# Editing a nanobody against a helical surface of a transposase

The surface this nanobody comes to cover on its target, a transposase, is mostly helical. It joins a helical stretch near the start of the target sequence to another near the end, with a little strand and a trailing loop at the margins. Glutamates and aspartates lie there among histidines and aliphatic side chains.

Target sequence, which may be one domain of the protein: MAKYRVHEAGVARAHERIEARQYVLDSTWTEVQPGAERRNAYLERHSWQEYAQWHLGLCEGAGEETKGRYAFAYGDLRRVHRSALIACVYRASEWHHKSVELAAHDLLQHLDEVAGIGDHE

Starting nanobody: QVQLQESGGGLVQPGGSLRLSCAASGFTVSSRSMYWVRQAPEKGLEWVSTINSIGGATYYKDSVKGRFTVSRDNAKNTLYLQMNSLKPEDAAQYYCATRGPKGRSRRYRGQGTQVTVSS

Co-folded model of the target and the binder:
Amino acid sequence: MAKYRVHEAGVARAHERIEARQYVLDSTWTEVQPGAERRNAYLERHSWQEYAQWHLGLCEGAGEETKGRYAFAYGDLRRVHRSALIACVYRASEWHHKSVELAAHDLLQHLDEVAGIGDHE
Amino acid sequence: QVQLQESGGGLVQPGGSLRLSCAASGFTVSSRSMYWVRQAPEKGLEWVSTINSIGGATYYKDSVKGRFTVSRDNAKNTLYLQMNSLKPEDAAQYYCATRGPKGRSRRYRGQGTQVTVSS
Repeated sequence: MAKYRVHEAGVARAHERIEARQYVLDSTWTEVQPGAERRNAYLERHSWQEYAQWHLGLCEGAGEETKGRYAFAYGDLRRVHRSALIACVYRASEWHHKSVELAAHDLLQHLDEVAGIGDHE
Repeated sequence: QVQLQESGGGLVQPGGSLRLSCAASGFTVSSRSMYWVRQAPEKGLEWVSTINSIGGATYYKDSVKGRFTVSRDNAKNTLYLQMNSLKPEDAAQYYCATRGPKGRSRRYRGQGTQVTVSS
């Protein structure tokens, strides 16, 4: 069974992207999630470090220059997606990855604060 | 009732250090993610650091990583931010914050404590 741990650099980068307003509030994650072709095109122009920092989880045991190393994508390789963060929370909860779940939840709360969502209730 | 009270701010010269404290009541600081955020004049709130409830994992804004350390003392129910090598751009009102488990609910933060960095 693949074991994941939280990707600290990815979490920190996501917080910074939210601060930079590089996010999309209204999307459907299944429609915008990058497929293999977009991920390959990204890696042709970007380093593995840059690719890694789009992910909240690391698959232990996988090589650092493999796509299988990185899980729990929080955006479309351009902007953070609120829908992706929600998907990360549910997937991490379903797979019992509490550290990743909490990190995704914290990111969602940060995004909602910056974007003004829920502060009026 | 959740209450947060920040203290430890002040005037410091560039390169100096400060330790901010956040006394919490109404909940246990180890049971929730806790954040440090800051606000400079005429700017929005800026996330600085997070310490979460699982393993005490910590996260930092890139510009403060290596200079700031977030921690907590569960016996005193207090969150800390150790700030070293302070720069003029770190000057701000600093707040500690937390949210309820539902994520969309009310944000709690204290009144803040002012950090001023000047020669």

All structures and effects on binding described here come from a computer model's assessment of the interface, not from measurement. Each trial edits the best design so far, called the parent, and is compared with it. Residues are numbered sequentially along each chain, not by an antibody scheme. Edits are always in the binder, whose variable loops, CDR1, CDR2 and CDR3, sit on a supporting framework. The starting nanobody cannot be placed on the target with confidence, so its contacts are unknown.

## Trial 1: N52Y

In CDR2, the small polar N52, which has no established partner, becomes a tyrosine. The variant underperforms the parent in silico and is dropped. Its placement is also uncertain, so contacts cannot explain the result.

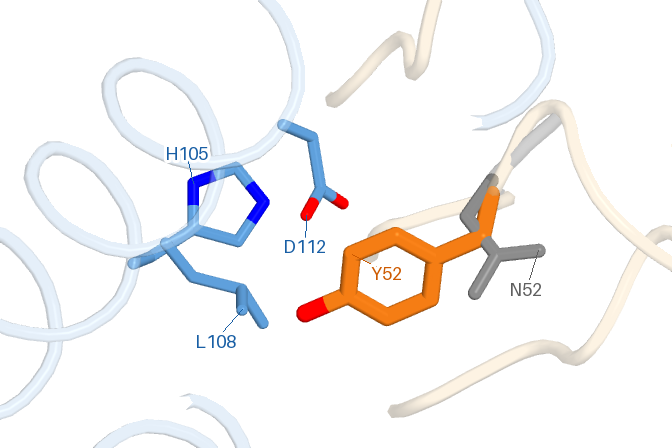
N52Y with the old binder laid onto the new pose, showing the old side chain in gray, the new one in orange and target H105, L108 and D112 in blue. The close-ups each come from a single predicted structure, whose polar contacts are dashed; the text follows the consensus of the predictions, so the two can differ.

## Trial 2: R107D

This edit reverses the charge of R107 in CDR3, whose contacts in the parent are unknown. It is predicted to be deleterious, and the arginine stays. No reliable pose emerges, though making the binder more negative plausibly suits an acidic surface poorly.

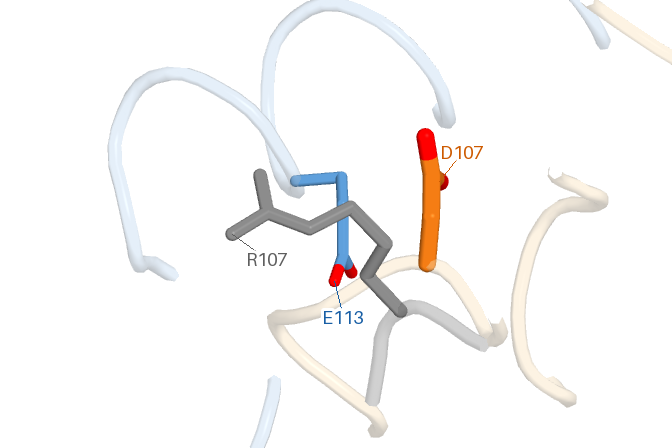
R107D with target E113, the old binder superposed on the new pose.

## Trial 3: Y59M

A flexible methionine replaces the aromatic Y59 of CDR2, which has no assigned contacts yet. The edit is predicted to be deleterious and is set aside. The ring and its hydroxyl are both gone, but without a dependable complex it is unclear whether either loss is responsible.

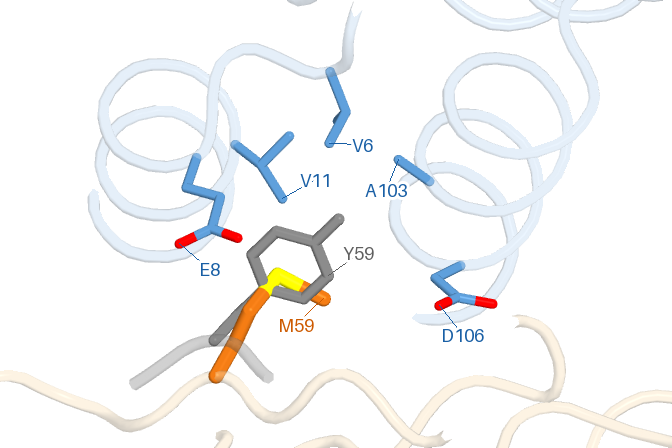
Y59M with target V6, E8, V11, A103 and D106.

## Trial 4: Y59Q

The same unplaced tyrosine becomes glutamine, which can form hydrogen bonds but has no ring. In silico, this variant also underperforms, and Y59 remains. The pose is still unresolved, although losses with both a greasy and a polar replacement suggest that the tyrosine's shape matters.

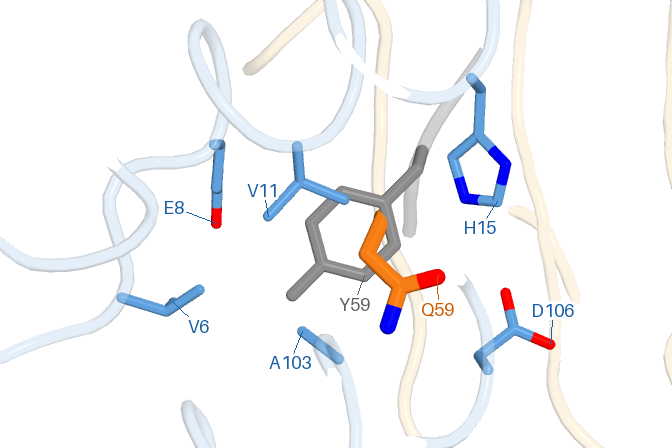
Y59Q with target V6, E8, V11, H15, A103 and D106.

## Trial 5: Y35D + N52L

Y35 in CDR1 becomes an acidic aspartate, while N52 in CDR2 becomes a hydrophobic leucine. Neither old residue has known contacts. Together the edits underperform in silico and are discarded. The variant finds no settled position, and the effects of the two edits cannot be separated.

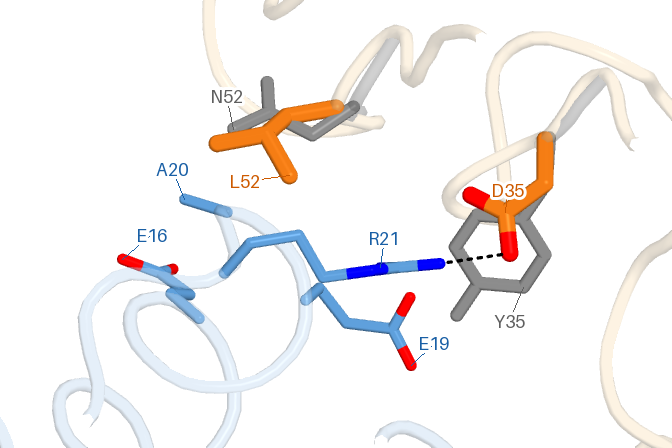
Y35D + N52L with target E16, E19, A20 and R21, the old binder laid onto the new pose.

## Trial 6: I54L + Y59G

Two CDR2 residues with undetermined partners change: I54 to its isomer leucine, and Y59 to glycine. The combination is predicted to be deleterious, so the parent stands. There is no trustworthy pose to inspect. Removing a whole side chain and loosening the backbone is the more drastic change, but either edit could be responsible.

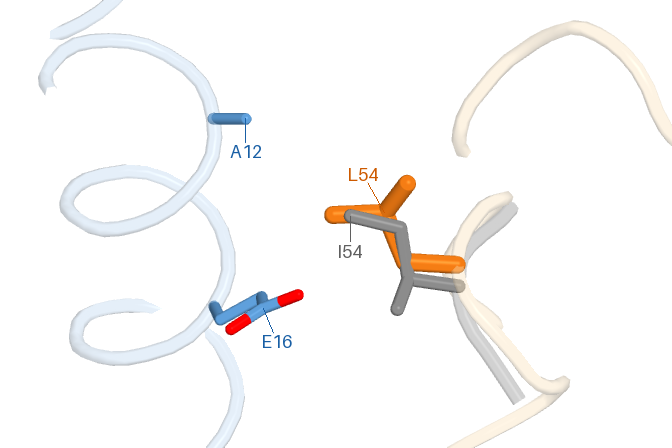
I54L with target A12 and E16, the old binder overlaid on the new pose.

## Trial 7: K102Y

The binder's K102, a CDR3 residue without a defined partner, trades its positive charge for an aromatic ring. The result underperforms in silico and is not kept. Its position on the target remains doubtful, leaving the cause open.

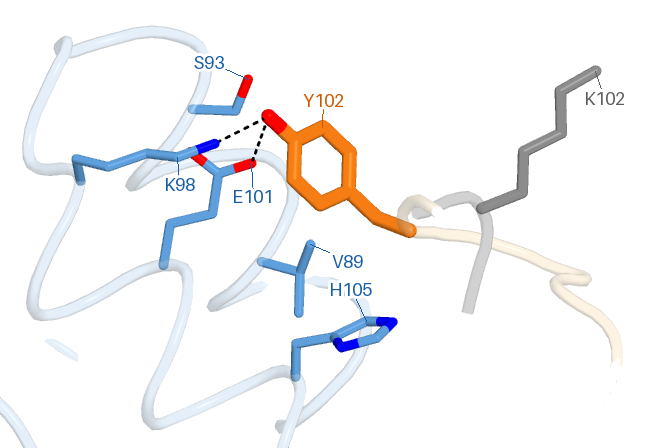
K102Y with target V89, S93, K98, E101 and H105, the old binder laid onto the new pose.

## Trial 8: I54K

A long, positively charged lysine replaces the branched I54 of CDR2, whose contacts are still unknown. The predicted effect is deleterious, and isoleucine is retained. Adding a positive charge here does not give the nanobody a convincing pose, and no contacts account for the loss.

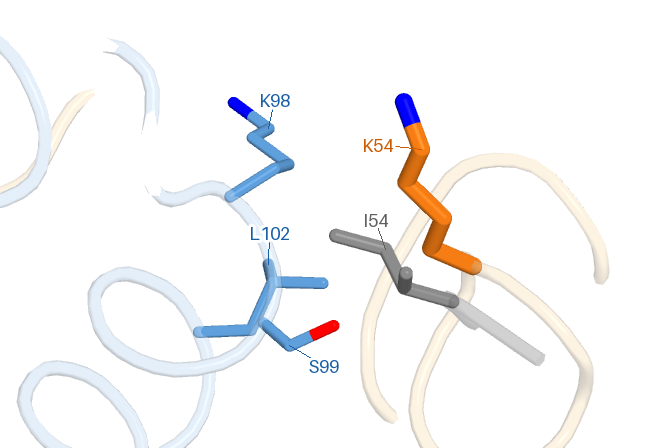
I54K with target K98, S99 and L102.

## Trial 9: S53D

The neighbouring S53 of CDR2, likewise without an identified partner, becomes aspartate. This design underperforms in silico and is left behind. Repulsion from the target's acidic groups is one possibility, but the placement is too uncertain to confirm it.

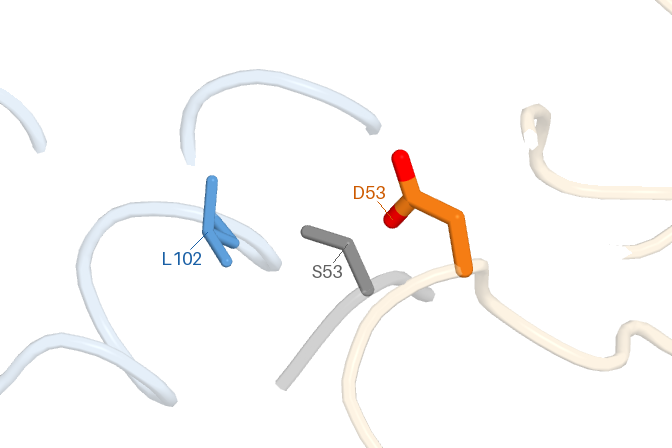
S53D with target L102.

## Trial 10: T50N + Y59L

In CDR2, T50 becomes asparagine and Y59 becomes leucine, with no contacts established for either beforehand. The pair is predicted to be deleterious and is rejected. The complex remains poorly defined. The result fits a preference for Y59, although T50N may contribute.

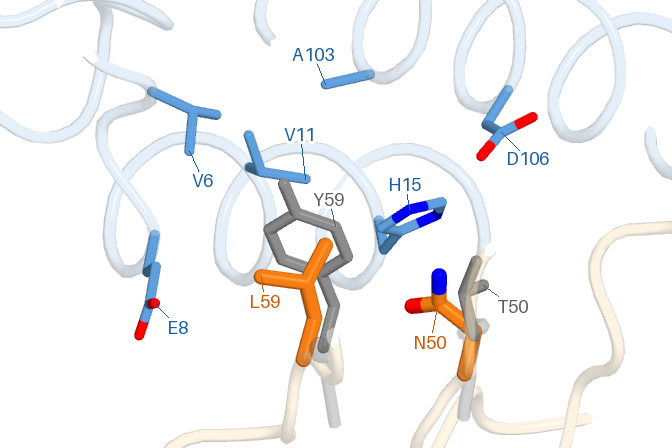
T50N + Y59L with target V6, E8, V11, H15, A103 and D106.

## Trial 11: R104V

A compact valine replaces R104 in CDR3, another residue with unknown contacts. The edit is predicted to be roughly neutral, and the parent is unchanged. The pose stays uncertain, but so little response to a change in both size and charge suggests that this side chain matters little in the starting design.

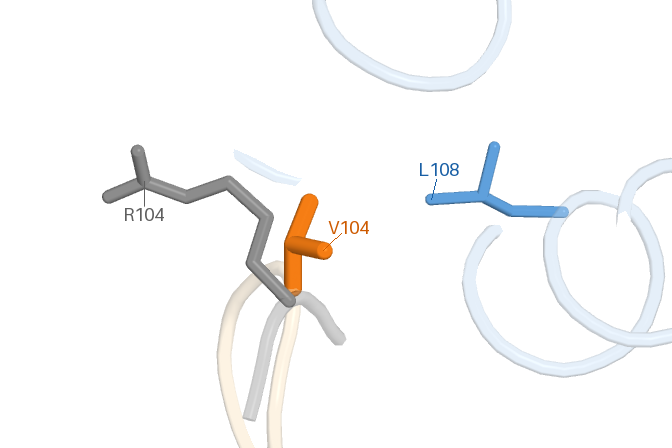
R104V with target L108, the old binder superposed on the new pose.

## Trial 12: R99S

R99, near the start of CDR3 and with no assignable contacts, shrinks to serine. The variant outperforms the parent in silico and takes its place.

The nanobody now has a pose clear enough to read, in which its S99 rests against target E113. Removing an arginine near a glutamate might seem unhelpful, but opposite charges help only if the side chains fit. A reasonable inference is that arginine is too bulky here and serine lets the surfaces approach.

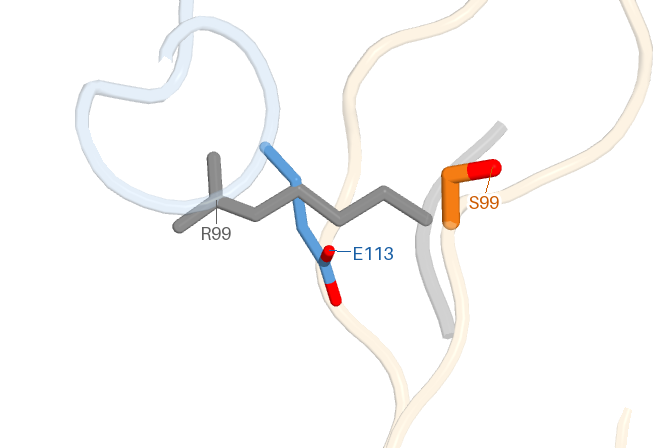
R99S with target E113, the old binder laid onto the new pose.

## Trial 13: N52V + R106K

On the parent carrying R99S, N52 in CDR2 becomes valine and R106 in CDR3 becomes lysine. The asparagine only grazes target L102 and D106, and the arginine makes marginal contact with target E113 and D119. The pair is predicted to be beneficial, and both edits are carried forward.

V52 now sits against target D106, while the binder's K106 has no persistent contact with the target. Valine's compact, branched shape may fit the helix surface better than asparagine does. However, neither edit is tested alone, so the gain belongs to the pair.

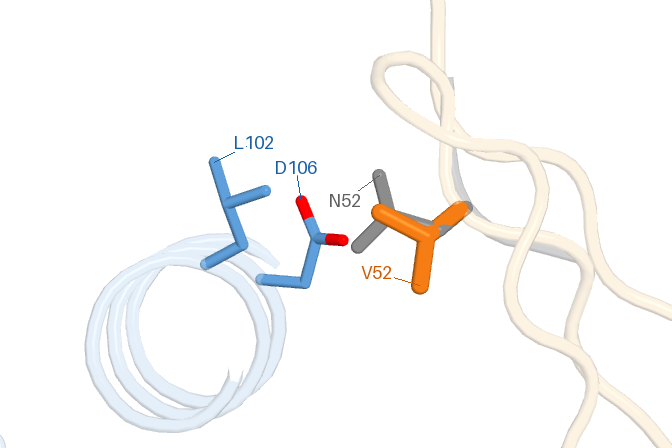
N52V with target L102 and D106.

## Trial 14: V52K

The new V52 in CDR2, which lies against target D106, becomes lysine. This variant underperforms by a wide margin in silico, and valine stays.

A salt bridge to the aspartate looks possible on paper, yet the nanobody can no longer be placed reliably. The site may be too tight for a long side chain with a charge that needs solvation. The earlier tyrosine and leucine variants agree with a size limit, though both come from an unplaced parent and the leucine has a companion edit.

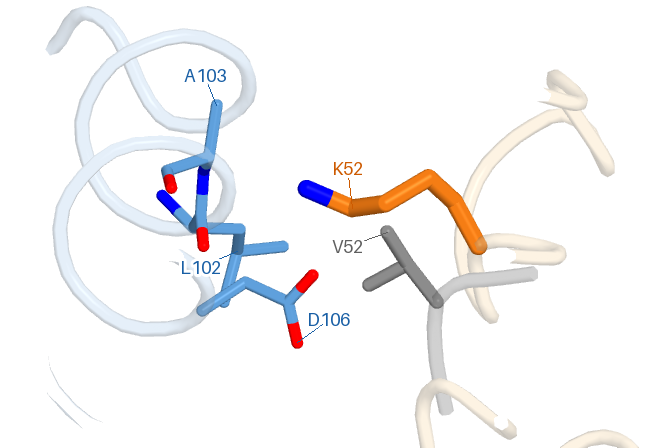
V52K with target L102, A103 and D106.

## Trial 15: S33E + S99L

Two binder serines grow. S33 in CDR1, hydrogen-bonded to target D106, becomes glutamate, and S99 in CDR3, touching target E113, becomes leucine. The combination is predicted to be strongly deleterious, so both serines remain.

The variant loses its well-defined pose. Glutamate would put a negative charge beside target D106, and leucine could restore the crowding suspected for R99. Either or both could explain the loss.

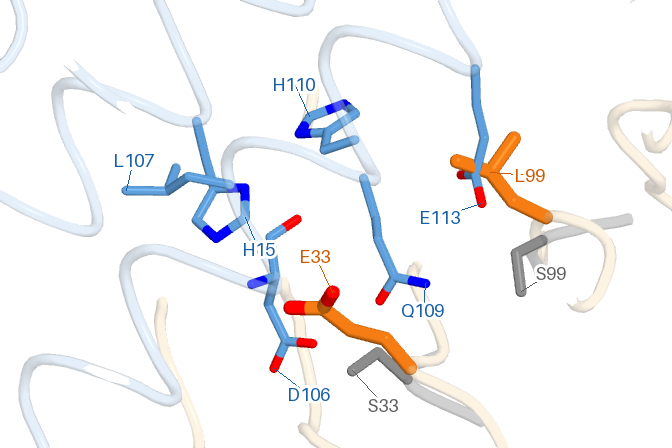
S33E + S99L with target H15, D106, L107, Q109, H110 and E113, the variant laid onto the parent's pose.

## Trial 16: Y35R

Y35 in CDR1 lies against target H110 and forms a hydrogen bond with target E113. Here it becomes arginine. The variant greatly outperforms the parent in silico, and Y35R joins R99S, N52V and R106K in the new parent.

R35 keeps the packing against target H110 and forms salt bridges with target D106 and E113. Elsewhere, the binder's R107 gains a salt bridge to target E113. Residues three or four apart share a face of a helix, so target D106, H110 and E113 form a stripe with an acid at each end. Arginine's long stem and broad, positive tip appear well suited to spanning it. That reading also fits the loss with Y35D + N52L, which puts the opposite charge here.

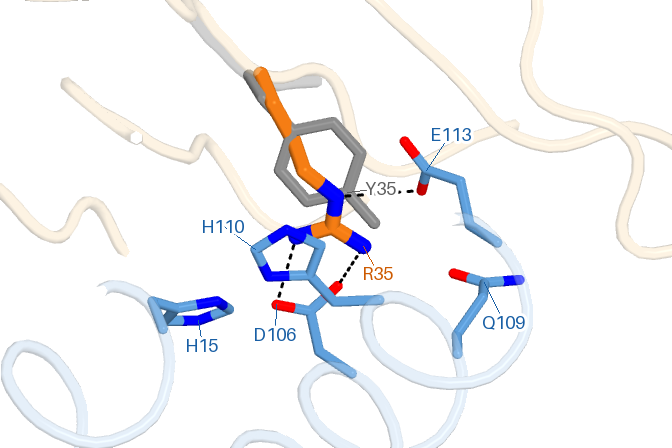
Y35R with target H15, D106, Q109, H110 and E113.

## Trial 17: R35A + S99R

R35 in CDR1, which bridges target D106 and E113 and touches H110, is cut back to alanine. Meanwhile the binder's S99 in CDR3, next to target E113, returns to arginine. The predicted effect is strongly deleterious, and the parent is retained.

No dependable pose survives. Alanine cannot make the salt bridges of R35, and R99 may bring back crowding, but their shares of the loss are unknown. Net charge is unchanged, which suggests that the location of an arginine matters more than simply having one near the site.

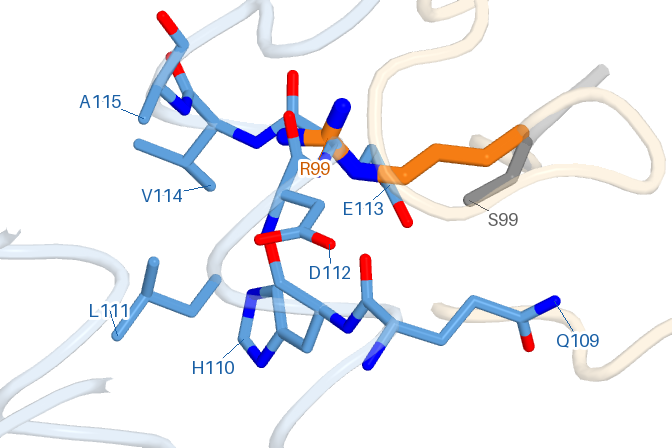
S99R with target Q109, H110, L111, D112, E113, V114 and A115, the variant laid onto the parent's pose.

## Trial 18: I54K

I54 in CDR2 again becomes lysine, this time in a parent where it leans on target L102. The edit is predicted to be about neutral and is not adopted.

K54 touches the same leucine, probably through the hydrocarbon part of its side chain, leaving the charge free to face water. The identical edit underperforms in silico in the starting nanobody, so a result from one background need not transfer to another.

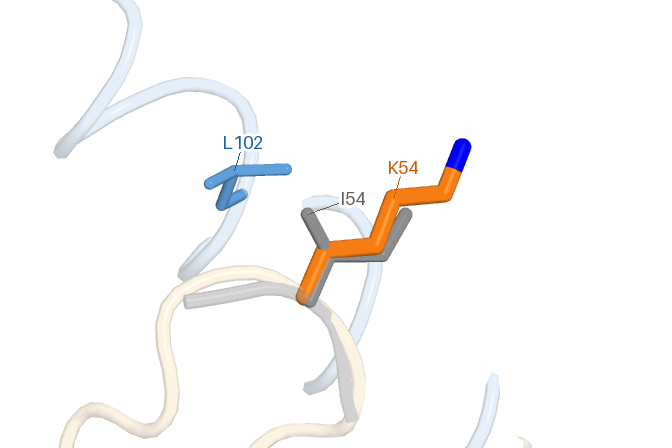
I54K with target L102.

## Trial 19: Y59I

Y59 in CDR2, which lies across target E8 and V11, becomes a branched isoleucine. In silico the variant underperforms severely, and the tyrosine is kept.

I59 still touches target E8 and V11 and also reaches A12, but the pose shifts. The binder's S33 and R35 gain packing against target D106, and R35 forms a hydrogen bond to that residue's backbone. In exchange, S33 loses its hydrogen bond to D106, and framework W47 loses contact with target E16 and E19. The flat tyrosine ring may set the angle at which the nanobody sits, consistent with every other variant lacking it faring worse. An edit can thus keep its local contacts while disturbing distant ones.

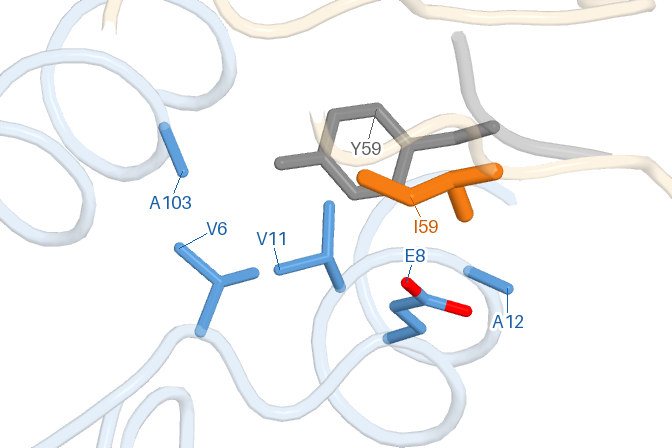
Y59I with target V6, E8, V11, A12 and A103.

## The resulting design: Y35R + N52V + R99S + R106K

The best design is the one made in trial 16. It far outperforms the starting nanobody in silico, and its interface is predicted with confidence.

Final nanobody: QVQLQESGGGLVQPGGSLRLSCAASGFTVSSRSMRWVRQAPEKGLEWVSTIVSIGGATYYKDSVKGRFTVSRDNAKNTLYLQMNSLKPEDAAQYYCATSGPKGRSKRYRGQGTQVTVSS

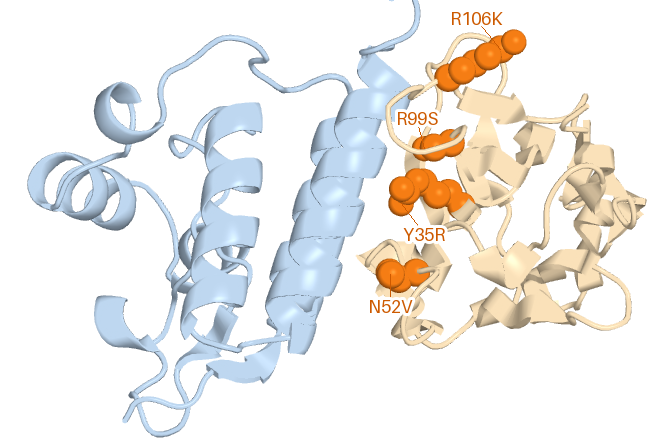
The whole final complex, with the target in pale blue, the binder in pale orange and the side chains that differ from the start as orange spheres.

## What this target wants from a binder

The predictions favor positive side chains placed precisely against the target's acidic helices. The clearest case is arginine at binder position 35, which pairs with target D106 and E113 while lying against H110. The binder's R107 links the two helical stretches through salt bridges to target E19 and E113.

Around these arginines, the predictions favor compact residues. Binder S33 hydrogen-bonds to target D106, binder V52 fits against that same aspartate, and binder S99 sits against target E113. Further out, binder S105 touches target D112 and hydrogen-bonds to the backbone of target I117. Position 54 meets target L102 and accepts isoleucine or lysine once the pose is established.

On the target's earlier helix, the modelled interface relies on aromatic packing and on the framework. Binder Y59 covers target E8 and V11, while binder W47 spreads over target A12, H15, E16 and E19 and reaches H110. Binder T50 meets target H15, and binder V37 and L45 meet target E19. Framework K61 and K65 form salt bridges with target E16 and E8 respectively, and framework D62 adds a backbone hydrogen bond to E16. No trial edits the framework, so its role is inferred from the modelled structure alone.

The predictions argue against replacing Y59, placing long or bulky side chains at binder positions 52 and 99, and introducing acidic residues into the loops facing this surface, although some of that evidence comes from paired edits. They favor added positive charge only where the side chain appears to have both room to fit and an acidic partner within reach.